Mutating a nanobody against a single-strand binding protein

The target is a single-strand binding protein family protein from Eubacteriaceae.

Target sequence: MFNVTGYAKVYDLDRNEKFIKCNLSTAKKNKHGEYEYMHWRGRIVGSAVDKMKEINEGDLIKIENAIAENYYVKEKQRAFTSIVIFDLEKHKKKS

Starting nanobody, numbered sequentially along the chain: QVQLVESGGGSVQAGGSLRLSCAASGKMYDVFAMGWFRQAPGKEREGVAALARFGGSTYYADSVKGRFTVSLDNAKNTVYLQMNSLKPEDTALYYCAAAYEFNGYGLSESDVAYWGQGTQVTVSA

Predicted complex (target, then binder):
Amino acid sequence: MFNVTGYAKVYDLDRNEKFIKCNLSTAKKNKHGEYEYMHWRGRIVGSAVDKMKEINEGDLIKIENAIAENYYVKEKQRAFTSIVIFDLEKHKKKS
Amino acid sequence: QVQLVESGGGSVQAGGSLRLSCAASGKMYDVFAMGWFRQAPGKEREGVAALARFGGSTYYADSVKGRFTVSLDNAKNTVYLQMNSLKPEDTALYYCAAAYEFNGYGLSESDVAYWGQGTQVTVSA
Repeated sequence: MFNVTGYAKVYDLDRNEKFIKCNLSTAKKNKHGEYEYMHWRGRIVGSAVDKMKEINEGDLIKIENAIAENYYVKEKQRAFTSIVIFDLEKHKKKS
Repeated sequence: QVQLVESGGGSVQAGGSLRLSCAASGKMYDVFAMGWFRQAPGKEREGVAALARFGGSTYYADSVKGRFTVSLDNAKNTVYLQMNSLKPEDTALYYCAAAYEFNGYGLSESDVAYWGQGTQVTVSA
């Protein structure tokens, strides 16, 4: 099991009663001072869903407890990786 | 499901310009990039241009680099293709594509999650 923590912006929030699907965007600076962006499939579950009630498109979250899940979808003949989030906090972005 | 609705195709004289648009609707959480493919008669479908949705890489096929510009309005979930200095060789059915993944070095059909119906571009000599 790969445990995941860190900061991500959330996009394309698709909420239902049991879980939330989203696009997670992470960034780092390269050696030239330019930002490089990485995108991840996010699935927010359990008690973390309630914490998402005050989270909007483009907000930054701190992922406190998550795992990386790799799964195969037969119809698409393709493996996918999702970040399954069990705990998070809203992060107040400093200006 | 994501639906892709294309517009802007048509006929133009060589040297002319056209602007294609593709509006996406639906649940976009699996879509990391948007872009354009084309298929000319008797040829295989090829990637033309693509870009990552929330910052990052942009790709152009060598045959269109410098003449075509891809852009994205994330607020409208709409990808555009500005086609300048059109040649008869650009005549093709142009498809909007929304992709699961994008590495910045090309857009593979195996990475495409959703396709538009295609819009015809015809460039006469």

All structures and binding effects here are computed, and would need experiments to confirm them.

1. Q: How does mutating the binder's Arg53 to Asn, in CDR2, affect binding? A: Predicted binding is impaired, so the starting design remains the baseline, the best design so far. Arg53 forms a salt bridge with target Asp12, which neutral Asn cannot do. Losing that charge pair may be the cause, but the variant's pose is too uncertain to tell.

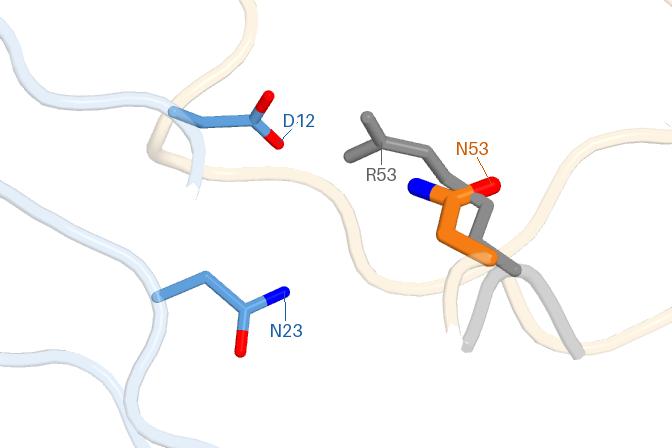
Arg53 to Asn near target Asp12 and Asn23, with the old side chain gray, the new one orange and target residues blue. Only one of the repeated predictions is pictured each time, with dashes for its possible hydrogen bonds; the text goes by what most predictions agree on, which may be fewer bonds.

2. Q: Does Tyr100 to Ile, in CDR3, improve, impair or maintain binding? A: It likely maintains it, and the baseline stays. Tyr100 lies against target Lys76, Arg78 and Phe80 and hydrogen bonds to Lys76. Ile keeps only the Phe80 contact and a backbone hydrogen bond to target Arg41. Binder Tyr29 trades contact with target Asp14 for a backbone hydrogen bond to Asn23, while binder Asp30 and Glu101 lose their salt bridges. The contacts do not explain why these losses cost so little.

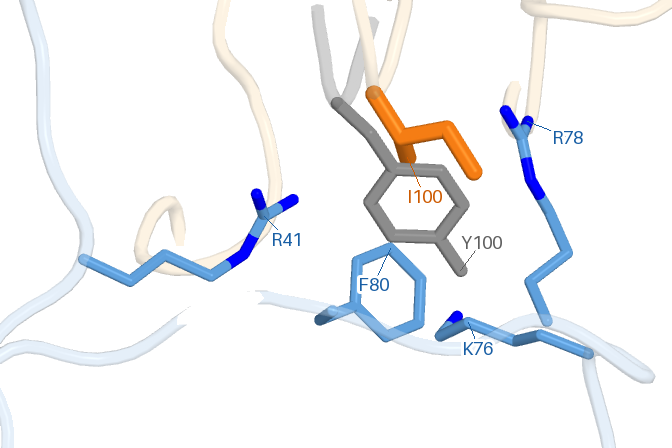
Tyr100 to Ile beside target Arg41, Lys76, Arg78 and Phe80.

3. Q: Does Met28 to Tyr, in CDR1, leave the target bound more firmly? A: No, about as firmly in the prediction, so Met stays. Met28 rests against target Asp12, whereas Tyr only grazes Asp12 and Asn23. Binder Asp30 swaps its salt bridge from target Arg41 to Lys76 and gains a backbone hydrogen bond to Arg41, while binder Glu101 loses its bridge to target Arg78. The changes may roughly cancel.

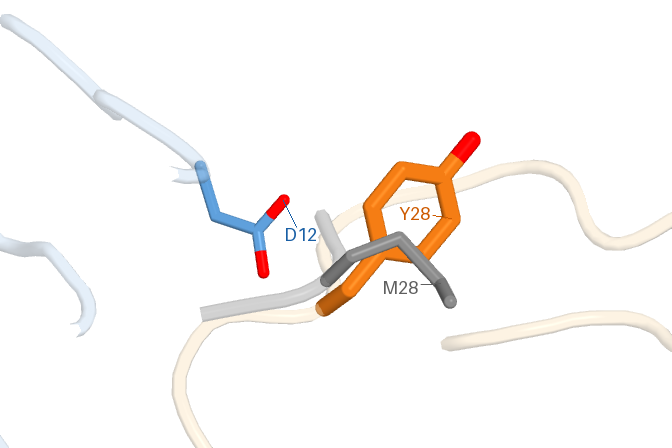
Met28 to Tyr beside target Asp12.

4. Q: Does the Asp30 to Glu variant, in CDR1, retain less affinity than the baseline? A: No, it is predicted to hold more, and it becomes the baseline. Glu keeps the negative charge on a longer side chain. The salt bridge to target Arg41 gives way to a backbone hydrogen bond with the same residue, and binder Glu101 loses its bridge to target Arg78. The loop may sit more comfortably, but the contacts alone do not account for the gain.

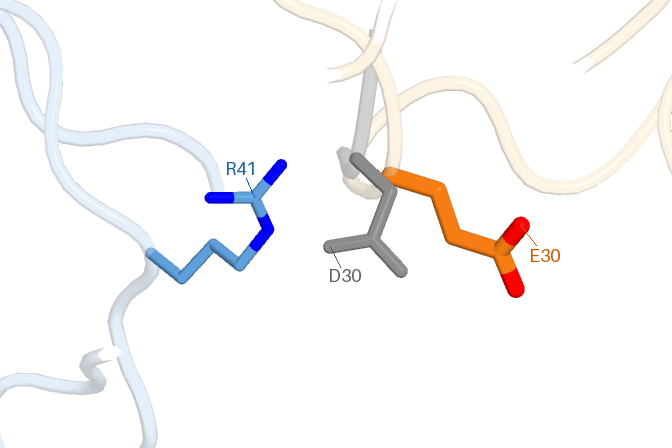
Asp30 to Glu beside target Arg41.

5. Q: What is the outcome of Gly55 to Ser, in CDR2? A: Computed binding is weaker, and Gly stays. Gly55 brushes target Tyr37 and His39, while Ser finds no lasting contact. Glycine allows backbone shapes that other residues disfavor, and this loop may need one.

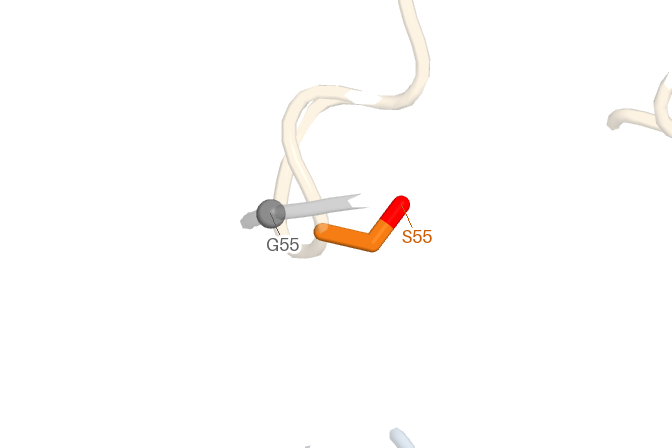
Gly55 to Ser, with the old binder overlaid on the new pose and no target residue near enough to draw.

6. Q: Would Lys27 to Glu, in CDR1, help, hurt or maintain binding? A: It likely hurts a great deal, so Lys stays. Lys27 forms a salt bridge with target Asp14, and Glu puts a negative charge beside that same acid. Binder Met28 also loses contact with target Asp12. Turning attraction into repulsion probably loosens this stretch of the loop.

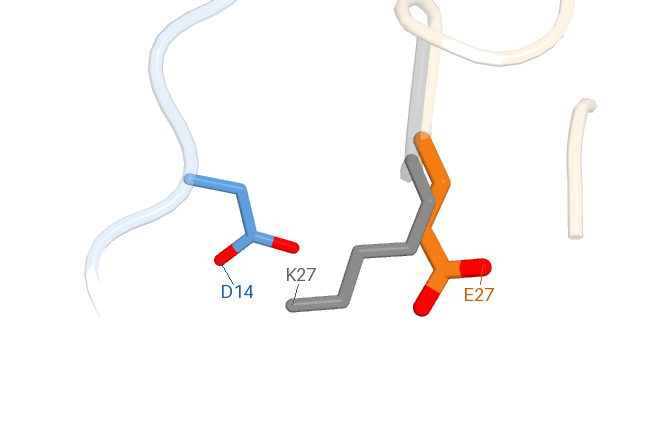
Lys27 to Glu beside target Asp14.

7. Q: Is the target held more firmly with Tyr100 to Leu? A: No, it is predicted to be held far less firmly, and the baseline stands. Leu lacks the ring and hydroxyl that Tyr sets against target Lys76, Arg78 and Phe80. So does Ile, however, which was tolerated in the starting design. Branching or the changed baseline might matter, but no reliable pose emerges to explain the difference.

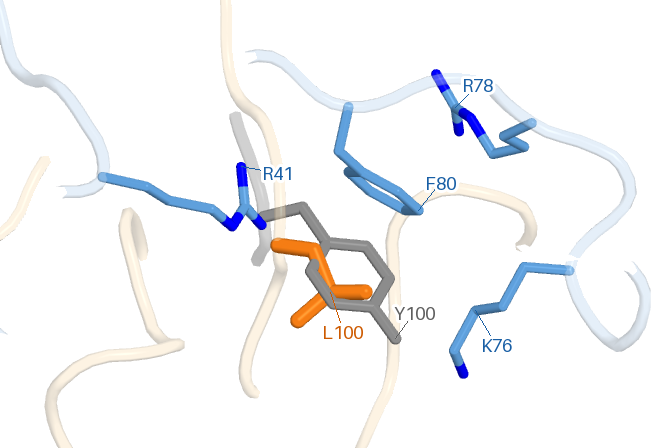
Tyr100 to Leu with target Arg41, Lys76, Arg78 and Phe80.

8. Q: Does Val31 to Asn, in CDR1, lower affinity? A: Yes, predicted affinity falls sharply, and Val stays. Val31 makes a backbone hydrogen bond to target Asn23, whereas the new Asn has no stable contact. The pose shifts, and binder Phe54 comes away from target His39. Val's branched, nonpolar side chain may help hold the loop in shape.

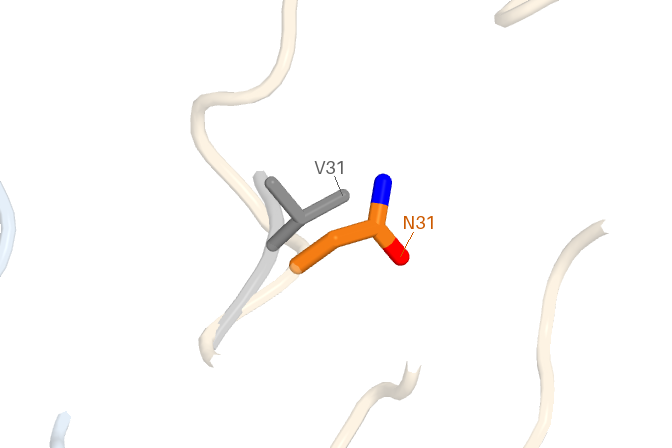
Val31 to Asn, with no target residue near enough to draw.

9. Q: How does Phe54 to Tyr, in CDR2, affect binding? A: Predicted binding improves, and this variant becomes the baseline. Phe54 sits against target Tyr11, Asp12, Asn23 and His39. Tyr keeps the packing on Tyr11 and Asp12, gives up the rest, and adds a hydrogen bond to Asp12 and a backbone hydrogen bond to His39. The added hydroxyl plausibly suits a site with an acid beside the ring.

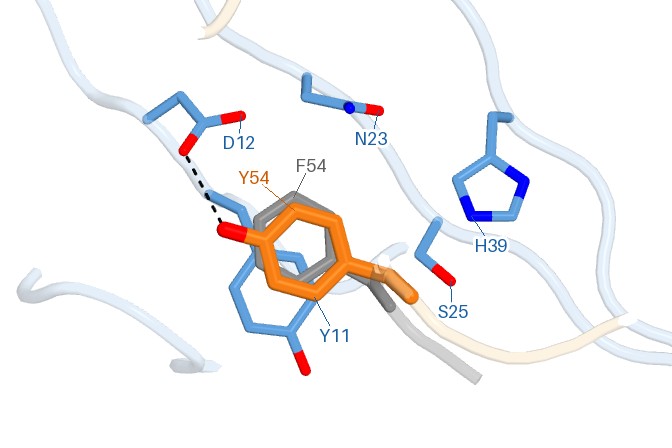
Phe54 to Tyr among target Tyr11, Asp12, Asn23, Ser25 and His39.

10. Q: Does Gly56 to Asn, in CDR2, improve, impair or maintain binding? A: It likely impairs it, so the baseline stays. Gly56 lightly touches target Tyr37, and Asn makes no persistent contact. With so little contact at stake, the cost may lie in the loop's shape.

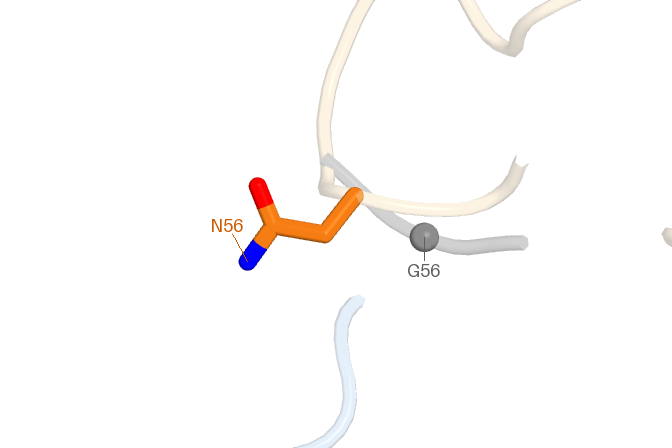
Gly56 to Asn, with no target residue near enough to draw.

11. Q: Does Gly56 to Lys give a firmer hold on the target? A: No, the modelled hold is much weaker, and Gly stays. The long, positive side chain finds no steady partner to replace the light touch on target Tyr37. Binder Phe32 also loses contact with target Asn23, suggesting a disturbance that reaches CDR1.

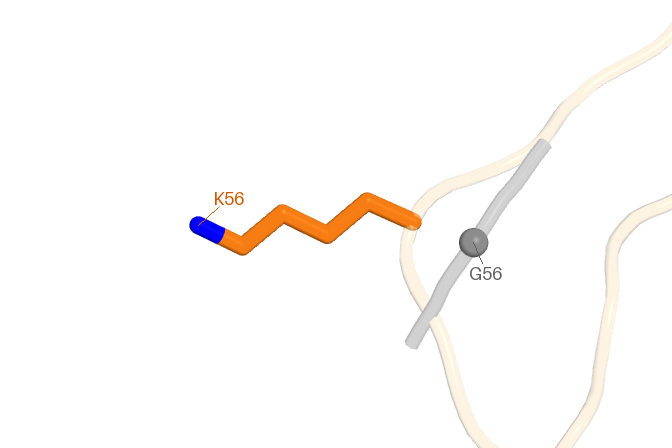
Gly56 to Lys, with the old binder overlaid on the new pose and no target residue near enough to draw.

12. Q: With Tyr54 now in place, does the Gly55 to Ser variant retain less affinity? A: Yes, far less is predicted, and it is again set aside. Gly55 skims target Tyr37 and His39, while Ser skims only His39. Binder Glu101 gains a salt bridge to target Arg78 as binder Ser110 loses its backbone hydrogen bond there. These modest changes hardly explain the drop, but a loop that needs glycine would fit both Ser variants.

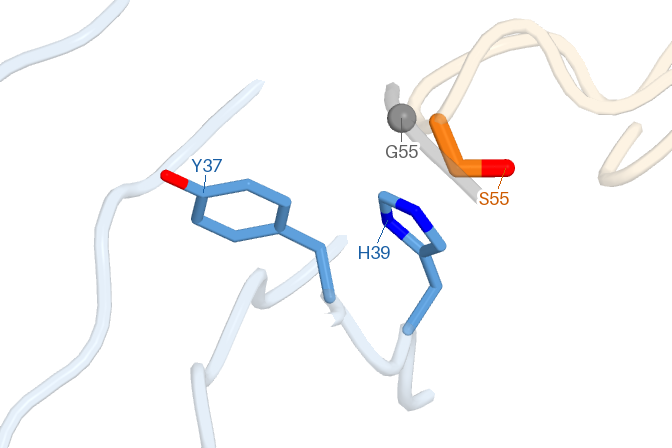
Gly55 to Ser beside target Tyr37 and His39.

13. Q: What is the outcome of Phe32 to Met, in CDR1? A: Predicted binding is greatly impaired, and Phe stays. Its ring nestles against target Asn23, His39, Trp40 and Arg41. Met misses Trp40 but reaches the others, and binder Met28 loses contact with target Asp12. A flexible chain probably fills this spot less well than a flat, rigid ring.

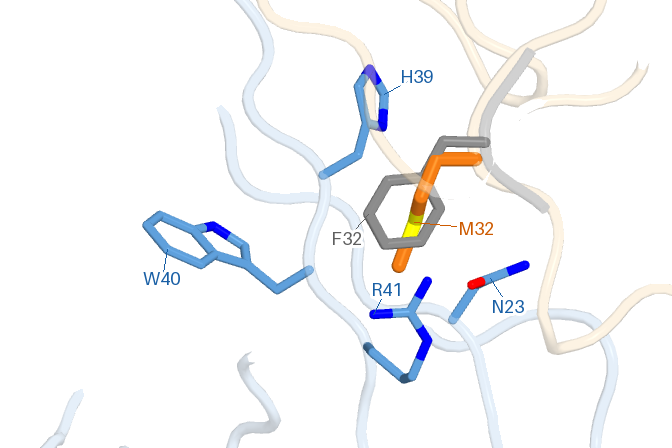
Phe32 to Met among target Asn23, His39, Trp40 and Arg41.

14. Q: Would Gly56 to Tyr help, hurt or maintain binding? A: It likely hurts severely, leaving the baseline unchanged. Tyr packs against target Glu36 in place of Gly's light contact with Tyr37, and binder Phe32 again loses target Asn23. Polar, charged and aromatic replacements all fare worse, which suggests that glycine's small size or backbone freedom is what counts.

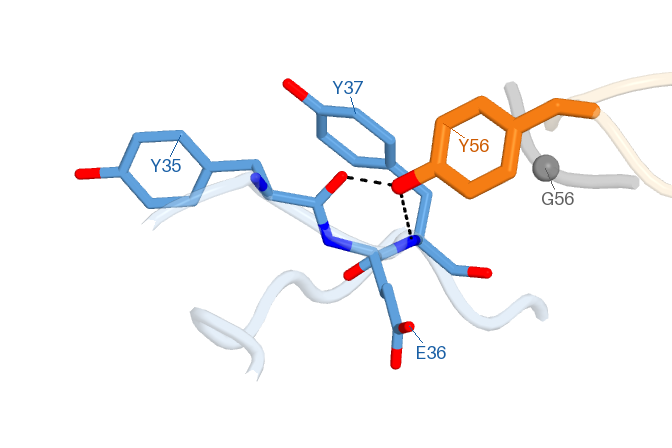
Gly56 to Tyr near target Tyr35, Glu36 and Tyr37.

15. Q: Does Tyr100 to Glu leave the target bound more firmly? A: No, far less firmly in the prediction, so Tyr stays. Glu forms a salt bridge with target Lys76, still touches Phe80 and keeps the backbone hydrogen bond to Arg41, but loses Tyr's packing on Arg78. Binder Lys27 loses its bridge to target Asp14, and binder Glu30 its backbone hydrogen bond to target Arg41. The new charge pair apparently cannot offset the wider disruption.

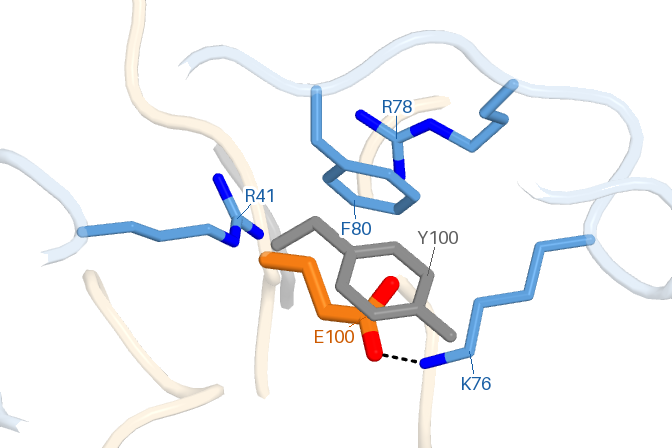
Tyr100 to Glu beside target Arg41, Lys76, Arg78 and Phe80.

16. Q: Does the Ala52 to Val variant, in CDR2, retain less affinity than the baseline? A: No, it is predicted to hold more, and Val is carried forward. Ala52 scarcely reaches target His39, whereas the larger Val packs against it. Binder Arg53 gains a backbone hydrogen bond to His39, and binder Glu101 moves its salt bridge from target Arg41 to Arg78. Val probably fills a small gap and helps seat the loop.

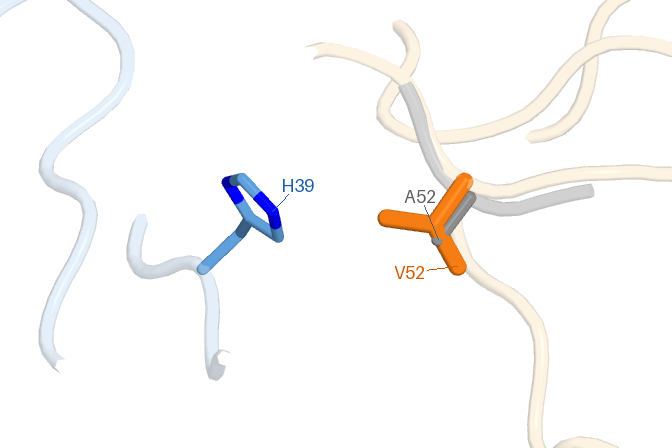
Ala52 to Val beside target His39.

The best design overall combines Asp30 to Glu, Phe54 to Tyr and Ala52 to Val. It is predicted to bind far better than the starting nanobody, with a confidently modelled interface.

Final sequence: QVQLVESGGGSVQAGGSLRLSCAASGKMYEVFAMGWFRQAPGKEREGVAALVRYGGSTYYADSVKGRFTVSLDNAKNTVYLQMNSLKPEDTALYYCAAAYEFNGYGLSESDVAYWGQGTQVTVSA

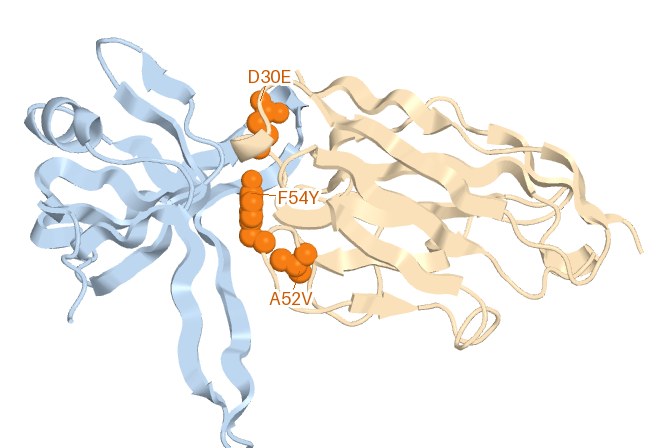
The final complex, with the target pale blue, the binder pale orange and the side chains that differ from the start as orange spheres.

So what does this target want from a binder? At its acidic Asp14 and Asp12, the predictions favor positive partners, binder Lys27 and Arg53, along with Tyr54 to pack and hydrogen bond on Asp12. Around target His39, they favor an aromatic ring at binder position 32 and Val at 52. In CDR1, they prefer Glu at 30 beside target Arg41 and Val at 31, while Tyr29 rests on target Asp14, Lys21 and Cys22. Position 28 accepts Met or Tyr.

At target Lys76, Arg78 and Phe80, the predictions favor keeping binder Tyr100, though Ile does about as well in the starting design. Binder Glu101, Ser110 and Asp111 also engage target Arg78, but are never mutated, so their importance is untested.

The predictions argue against a negative charge at binder position 27, Asn at 31 or 53, Met at 32, Leu or Glu at 100, and replacing Gly55 or Gly56, even though those glycines make so little contact with the target.